The target was a BON domain-containing protein from a Planctomycetales bacterium, and the sequence used may be just one domain of it.

Target sequence: MTTHTDDAQSANLVRQTIDGSQLQAWSRAIDVKCEQGTATLRGTLPSYYYKQLLQTLIRDLPGIKRVDNFVEVRTK

Starting nanobody: QVQLQESGGGLVQPGGSLRLSCAASGTSSSLYVMGWYRQAPGKERELVASITSGDITTYAESVEGRFTISRDNVKNTLYLQMNSLKPEDTAMYYCRDYVNQSWGQGTQVTVSS

A model of the two together, with the target as the first chain:
Amino acid sequence: MTTHTDDAQSANLVRQTIDGSQLQAWSRAIDVKCEQGTATLRGTLPSYYYKQLLQTLIRDLPGIKRVDNFVEVRTK
Amino acid sequence: QVQLQESGGGLVQPGGSLRLSCAASGTSSSLYVMGWYRQAPGKERELVASITSGDITTYAESVEGRFTISRDNVKNTLYLQMNSLKPEDTAMYYCRDYVNQSWGQGTQVTVSS
């Protein structure tokens, strides 16, 4: 049986990757939308390190061609 | 820290089958989001198949219907069953753990008469 990569499948993959990573604690603070291979990320993270980690985790996932990372950093 | 070790590669005739294994060590956590990639000489590494923690799979078009990705979380091992092998499948095959950002060392698959 084969499956097709689509926007819902890509979003689920991104969500599961976040949930299994160091970013799990902020998973609910990150909104993910996927459209035709573009992952759009919004929300809030506590550091630029975590914002970059998010980018790194997602950019090579199957079905992801582009990452638009609009996550805001709020240090305090 | 997760280390990945592939095995099961080898020389096989066209039409044959092989099963690749990828054993994860250095952690007791489940394989979460995993993939198989391959790289033929002079080409870029390409995705072959992927699997999520919920067992949702994807396949490259070139291997659909011939290859099956699976996982055994008790043994902490990822598998790739390769059937109806073609010379075009000749490559070094690599296991990828997306969550831990880890690659295995690779196992060579050669399909030749």

The target's site was mostly helical. One stretch presented polar side chains, including Gln9, Asn12, Gln16 and Thr17, alongside Leu13 and Gly20. Another presented Leu53, Thr56 and Leu57, followed by a loop carrying Asp60, Leu61 and Pro62.

All structures and binding outcomes described here were computed by a predictive model rather than measured. Numbering runs sequentially along each chain, without an antibody scheme. Every swap was made in the binder, within its three recognition loops, CDR1 to CDR3. The starting nanobody, which could not be placed confidently on the target, was the first running best.

## Candidate 1: V33L and S50N

With V33L in CDR1 and S50N in CDR2, the candidate ranked lower than the running best. Both swaps added bulk, one as hydrocarbon and one as a polar amide. Neither design had a reliable placement, so no contact could explain the drop.

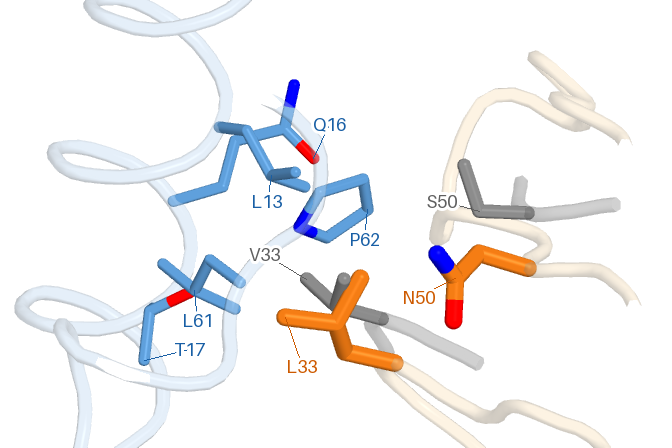
V33L and S50N, with old side chains in gray, new ones in orange, and target Leu13, Gln16, Thr17, Leu61 and Pro62 in blue. Each close-up shows one of several predicted models, with close polar atoms joined by dashes; the text goes by what most predictions agree on, which may be fewer bonds.

## Candidate 2: T52D and Y98G

The pairing of T52D in CDR2 with Y98G in CDR3 ranked lower. Aspartate introduced a negative charge, while glycine removed an aromatic ring and allowed more backbone movement. Either could have been costly, and the binder's position remained uncertain.

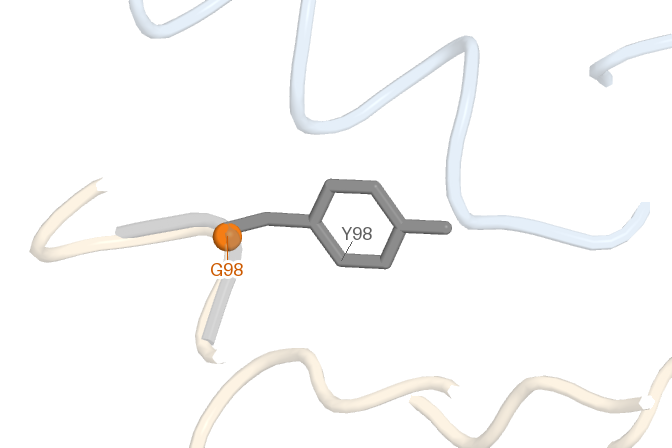
Y98G, with the old binder laid onto the new pose and no target residue near enough to draw.

## Candidate 3: T52N and R96S

This candidate carried T52N in CDR2 and R96S in CDR3, and it ranked lower. Branched threonine became an amide, and long, positive arginine became a small, neutral residue. No trustworthy interface emerged to show which mattered.

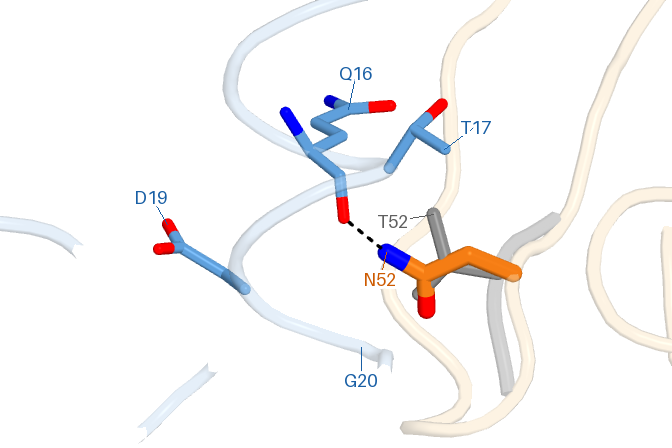
T52N near target Gln16, Thr17, Asp19 and Gly20, with the old binder laid onto the new pose.

## Candidate 4: V33R and S53H

Swapping in V33R in CDR1 and S53H in CDR2 lowered the ranking. Two compact side chains gave way to a long charged one and a polar ring. Both needed more room, but the geometry was too uncertain to establish crowding.

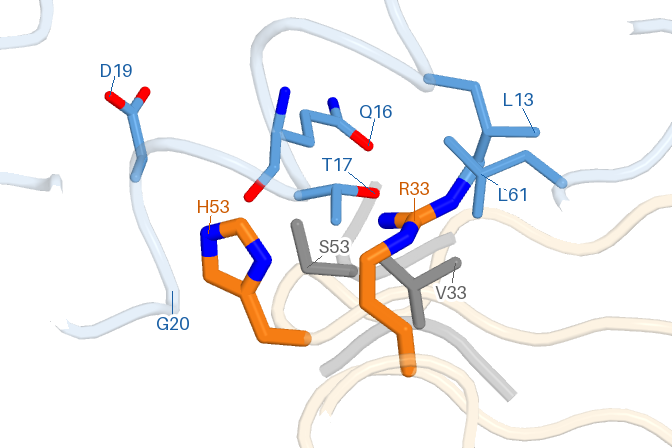
V33R and S53H with target Leu13, Gln16, Thr17, Asp19, Gly20 and Leu61.

## Candidate 5: G54I and V99F

G54I in CDR2 came with V99F in CDR3, and the candidate ranked lower. Both added hydrophobic bulk, and isoleucine tolerates far fewer backbone shapes than glycine. The extra nonpolar surface did not give the binder a definite place on the target.

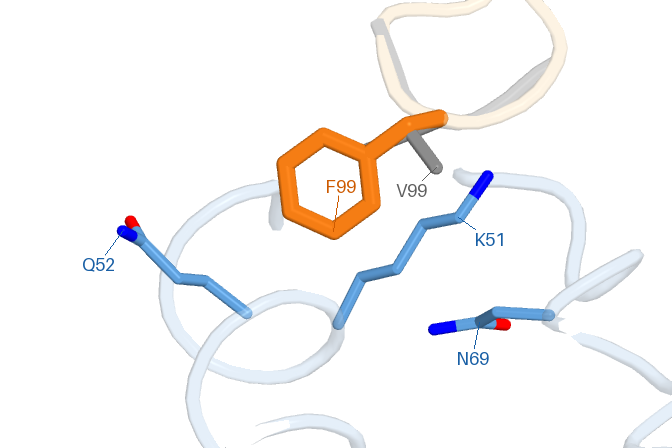
V99F near target Lys51, Gln52 and Asn69, with the old binder superimposed on the new pose.

## Candidate 6: S50M and V99Y

Together, S50M and V99Y ranked lower. A flexible, nonpolar methionine replaced serine in CDR2, and a large phenol ring replaced valine in CDR3. With the complex still unresolved, the cause stayed open.

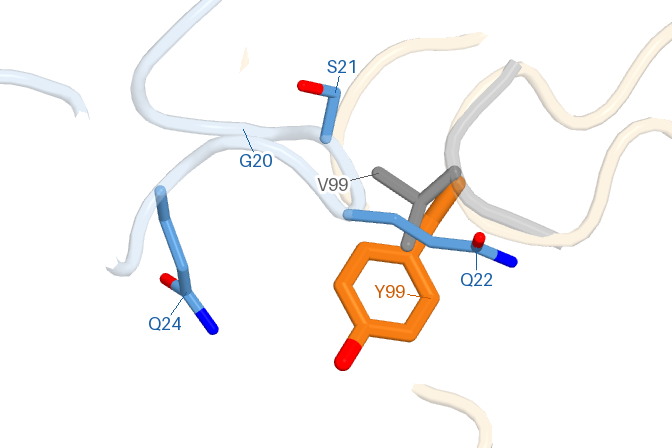
V99Y near target Gly20, Ser21, Gln22 and Gln24, with the old binder overlaid on the new pose.

## Candidate 7: Y98N

The single swap Y98N in CDR3 ranked lower. Asparagine kept the ability to form hydrogen bonds but lacked tyrosine's broad ring. Because nothing else changed, the loss belonged to this position. It suggested that the ring was useful, though there were no dependable contacts to say how.

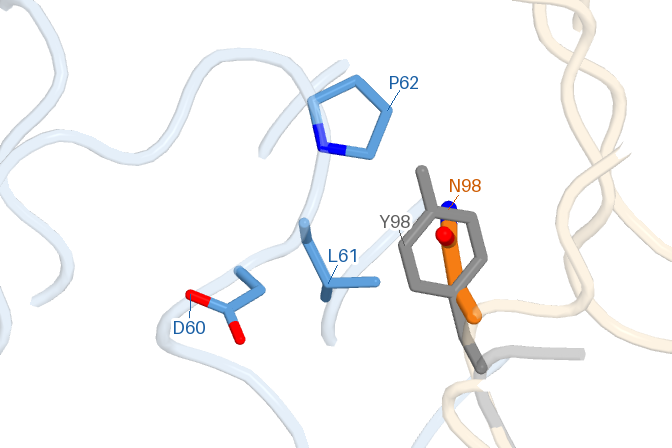
Y98N beside target Asp60, Leu61 and Pro62.

## Candidate 8: S53P and Y98R

A lower ranking followed S53P and Y98R. Proline restricted the CDR2 backbone and removed a hydroxyl, while arginine put a flexible, charged chain in place of the CDR3 ring. The predicted arrangement was too doubtful to interpret either change.

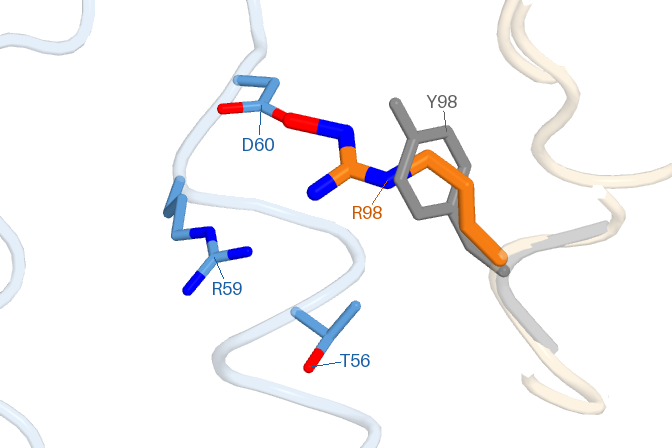
Y98R near target Thr56, Arg59 and Asp60, with the old binder laid onto the new pose.

## Candidate 9: R96N and Y98R

R96N and Y98R, both in CDR3, left the candidate ranked lower. In effect, the arginine moved two places along the loop and the tyrosine was lost. Preserving net charge was not enough to preserve the ranking, and no clear binding arrangement appeared.

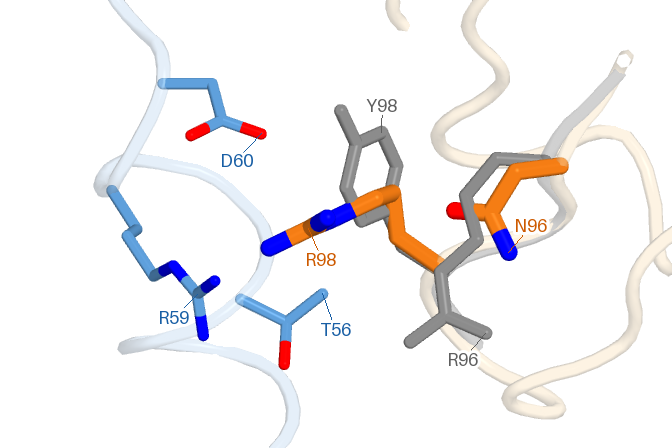
R96N and Y98R with target Thr56, Arg59 and Asp60, the old binder superimposed on the new pose.

## Candidate 10: Y32R and V99I

With Y32R in CDR1 and V99I in CDR3, the candidate ranked about the same as the running best. The first swap traded a ring for a charge, and the second lengthened a branched side chain by one carbon. Placement stayed uncertain, and neither was kept.

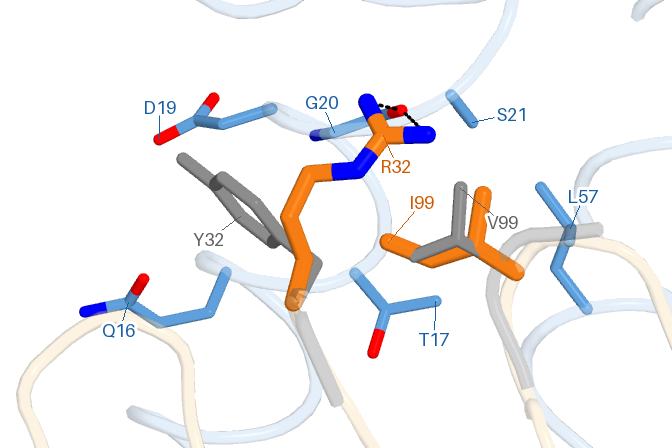
Y32R and V99I with target Gln16, Thr17, Asp19, Gly20, Ser21 and Leu57.

## Candidate 11: R96K and V99N

The CDR3 swaps R96K and V99N ranked lower. Lysine retained arginine's charge without its flat hydrogen-bonding group, and asparagine made a nonpolar position polar. There was no credible interface against which to judge them.

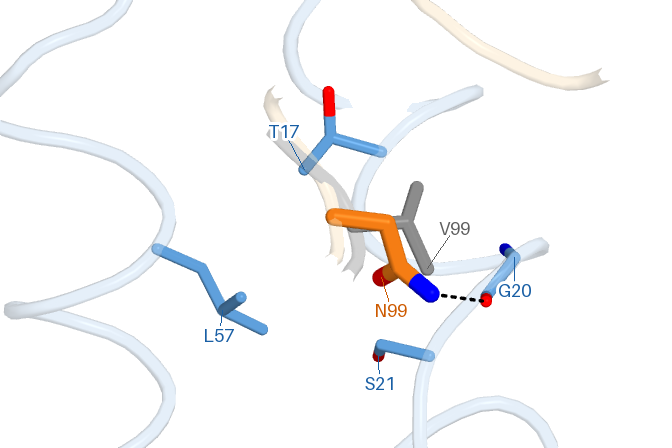
V99N among target Thr17, Gly20, Ser21 and Leu57.

## Candidate 12: T52L and Y98N

Combining T52L with Y98N gave a lower-ranked candidate, again without a settled orientation. Leucine made the CDR2 position larger and fully nonpolar. Since Y98N had already lowered the ranking alone, this result said little about the leucine.

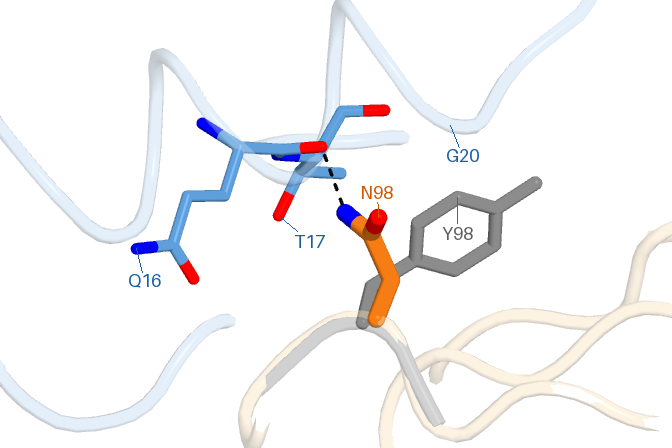
Y98N near target Gln16, Thr17 and Gly20, with the old binder overlaid on the new pose.

## Candidate 13: Y32R and Q101V

Y32R in CDR1 and Q101V in CDR3 left the ranking essentially unchanged. Valine replaced a polar amide with a short hydrocarbon. A second neutral result with Arg32 hinted that this binder position was tolerant, at least while the complex was poorly defined. The starting nanobody remained the running best.

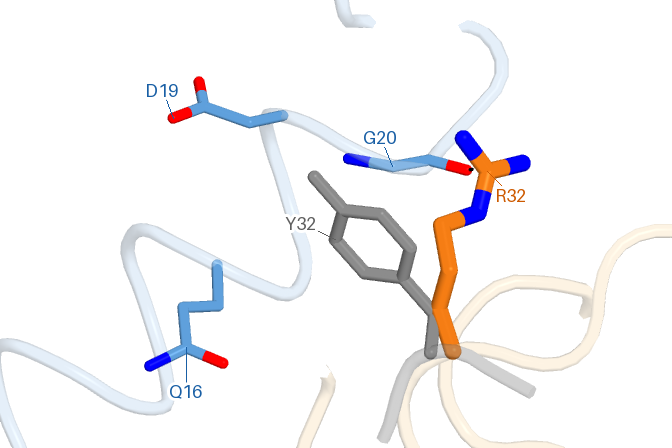
Y32R beside target Gln16, Asp19 and Gly20.

## Candidate 14: S53L and G54D

The neighbouring CDR2 swaps S53L and G54D ranked higher, and both entered the running best. For the first time, the binder was placed with confidence. Its Asp54 formed hydrogen bonds to target Asn12 and Gln16, and the backbone of its Leu53 also hydrogen-bonded to target Gln16.

Residues four apart lie on the same face of a helix, so these two target amides were well placed to donate hydrogen bonds to one carboxylate. Glycine had no side chain to offer them. That made aspartate the likelier contributor, particularly as the leucine interacted through its backbone, but the swaps were not tested separately.

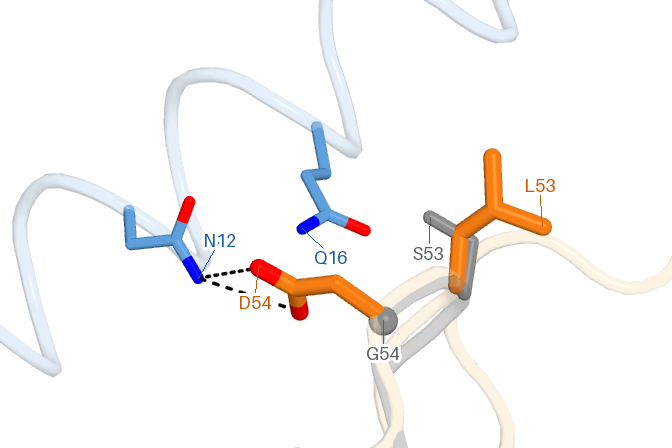
S53L and G54D with target Asn12 and Gln16.

## Candidate 15: V33L and Y98I

With V33L in CDR1 and Y98I in CDR3, the candidate ranked far lower. In the running best, binder Val33 had rested against target Leu13, Gln16 and Thr17, while binder Tyr98 lay against target Asp60, Leu61 and Pro62. After the swaps, the binder could no longer be placed reliably.

Both replacements were hydrophobic, so shape was a plausible problem. Leucine reaches farther than valine, and isoleucine cannot reproduce a flat ring. Either or both could have disrupted the fit, and neither was kept.

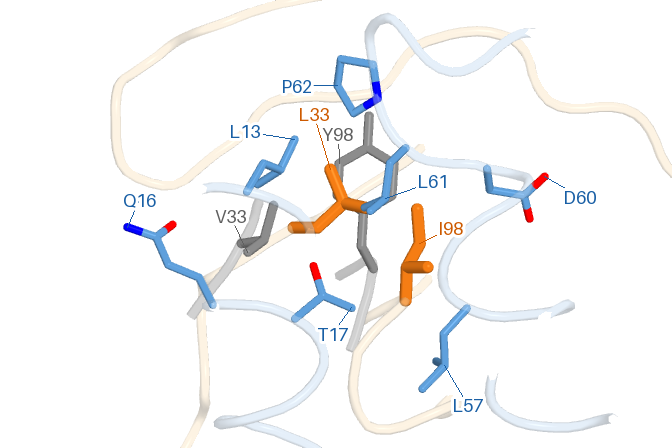
V33L and Y98I with target Leu13, Gln16, Thr17, Leu57, Asp60, Leu61 and Pro62.

## Candidate 16: T52G

On its own, T52G in CDR2 ranked higher and was carried forward. Binder Thr52 had only grazed target Asn12, Leu13 and Gln16, and glycine remained in faint contact with the last two.

The larger changes occurred elsewhere. Binder Leu53 now packed against target Gln16, binder Thr58 met target Thr5, and binder Glu61 hydrogen-bonded to target His4, although binder Val33 lost its packing with target Thr17. Removing the side chain probably provided room or flexibility for the surrounding residues to settle against the target.

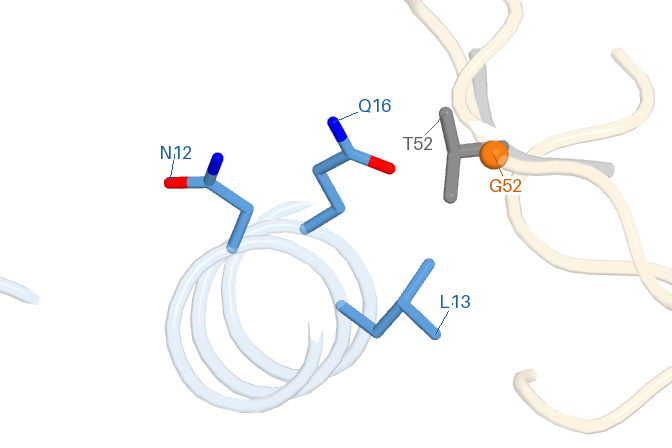
T52G beside target Asn12, Leu13 and Gln16.

## Candidate 17: Y59Q and Q101M

Y59Q in CDR2 and Q101M in CDR3 produced a higher-ranked candidate, which became the running best. Binder position 59 only brushed target Thr2, Thr3 and His4, whether it held tyrosine or glutamine. Binder Gln101 had leaned on target Leu57, and methionine extended that contact to target Leu53.

Methionine is similar in length to glutamine but has a nonpolar end, which suits a pair of leucines. The contacts therefore pointed toward Q101M, without excluding a contribution from Y59Q.

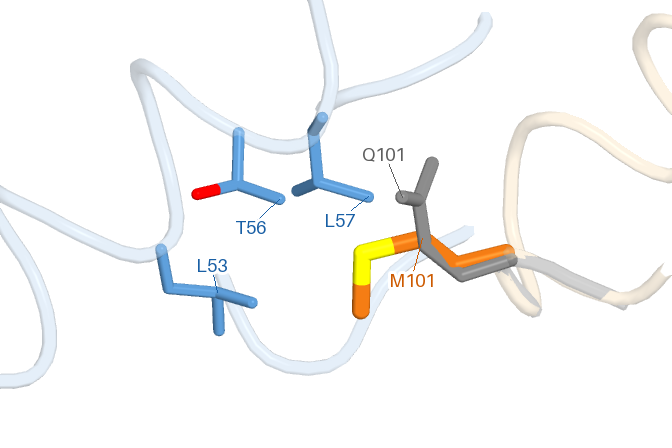
Q101M with target Leu53, Thr56 and Leu57.

## Candidate 18: L53S and I56V

The candidate with L53S and I56V, both in CDR2, ranked higher and took over as the running best. Restoring the binder's original Ser53 preserved the backbone hydrogen bond and packing with target Gln16, and its hydroxyl added a hydrogen bond that leucine's side chain could not make. Binder Val56 sat against target Gln9, as isoleucine had.

Elsewhere, binder Tyr32 gained packing with target Gln16. Packing was lost between binder Val33 and target Leu13 and between binder Leu47 and target Thr3, as was a hydrogen bond joining the backbones of binder Glu61 and target Thr2. A better polar match around target Gln16 may have outweighed these losses, though neither swap was isolated.

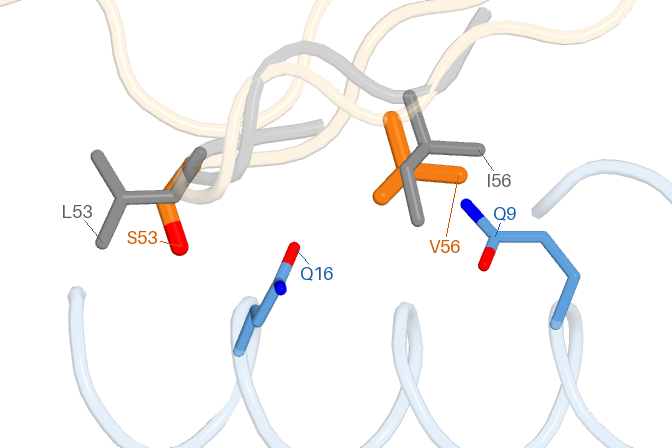
L53S and I56V with target Gln9 and Gln16.

## Candidate 19: G52L

The single CDR2 swap G52L ranked far lower and was discarded. Where glycine had scarcely reached target Leu13 and Gln16, leucine pressed against both and against Asn12. Binder Val33 also regained packing with target Leu13 and Thr17.

However, binder Asp54 lost its hydrogen bond to target Gln16, and binder Ser50 no longer packed against target Pro62. The bulk probably shifted the binder out of a more favorable fit. Added contact at one position was thus a poor guide to the interface as a whole.

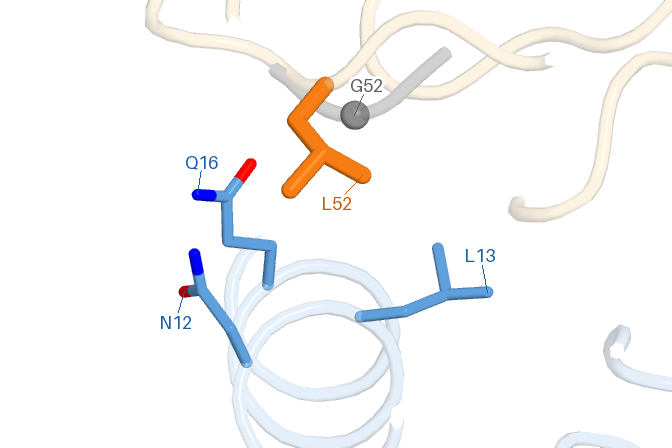
G52L beside target Asn12, Leu13 and Gln16.

## The resulting design

Candidate 18 was the overall best. It ranked far higher than the start and had a confidently predicted interface. It carried T52G, G54D, I56V, Y59Q and Q101M, with position 53 back at serine.

Final sequence: QVQLQESGGGLVQPGGSLRLSCAASGTSSSLYVMGWYRQAPGKERELVASIGSDDVTTQAESVEGRFTISRDNVKNTLYLQMNSLKPEDTAMYYCRDYVNMSWGQGTQVTVSS

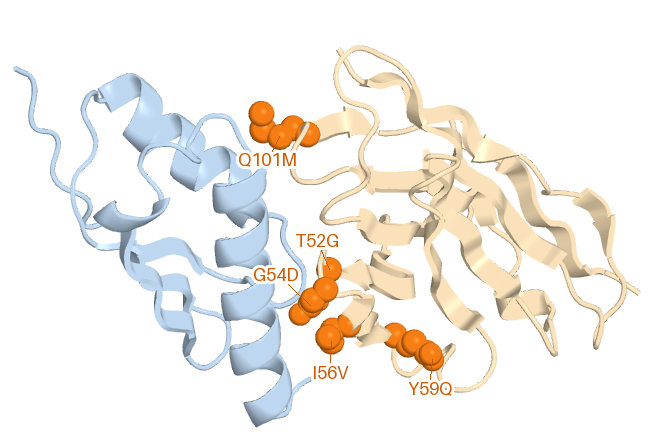
The whole final complex, with the target in pale blue, the binder in pale orange and side chains that differ from the start as orange spheres.

The predictions favored a compact, polar CDR2 facing the target's helical amides. Binder Asp54 hydrogen-bonded to target Asn12 and Gln16, and binder Ser53 also engaged Gln16. Glycine was the preferred residue among those tried at position 52. Around this centre, binder Tyr32 and Val33 packed against target Gln16, and binder Val56 against target Gln9.

In CDR3, the predictions favored aromatic and nonpolar side chains: Tyr98 against target Leu61 and Pro62, compact Val99 against target Thr17, Gly20 and Ser21, and flexible Met101 against target Leu57. The binder's framework helped too, with Tyr37 hydrogen-bonding to the backbone of target Asp60, and Leu47 joining CDR2's Ser50 against target Pro62.

The clearest things to avoid were bulk at binder position 52 and loss of the Tyr98 ring, each supported by a single swap. Enlarging binder Val33 or Ser50, or replacing Arg96, also accompanied lower rankings, but only in paired swaps. Overall, predicted binding was best with small hydrogen-bonding side chains at the target's amides, room beside them, and well-shaped nonpolar surfaces against its leucines and proline.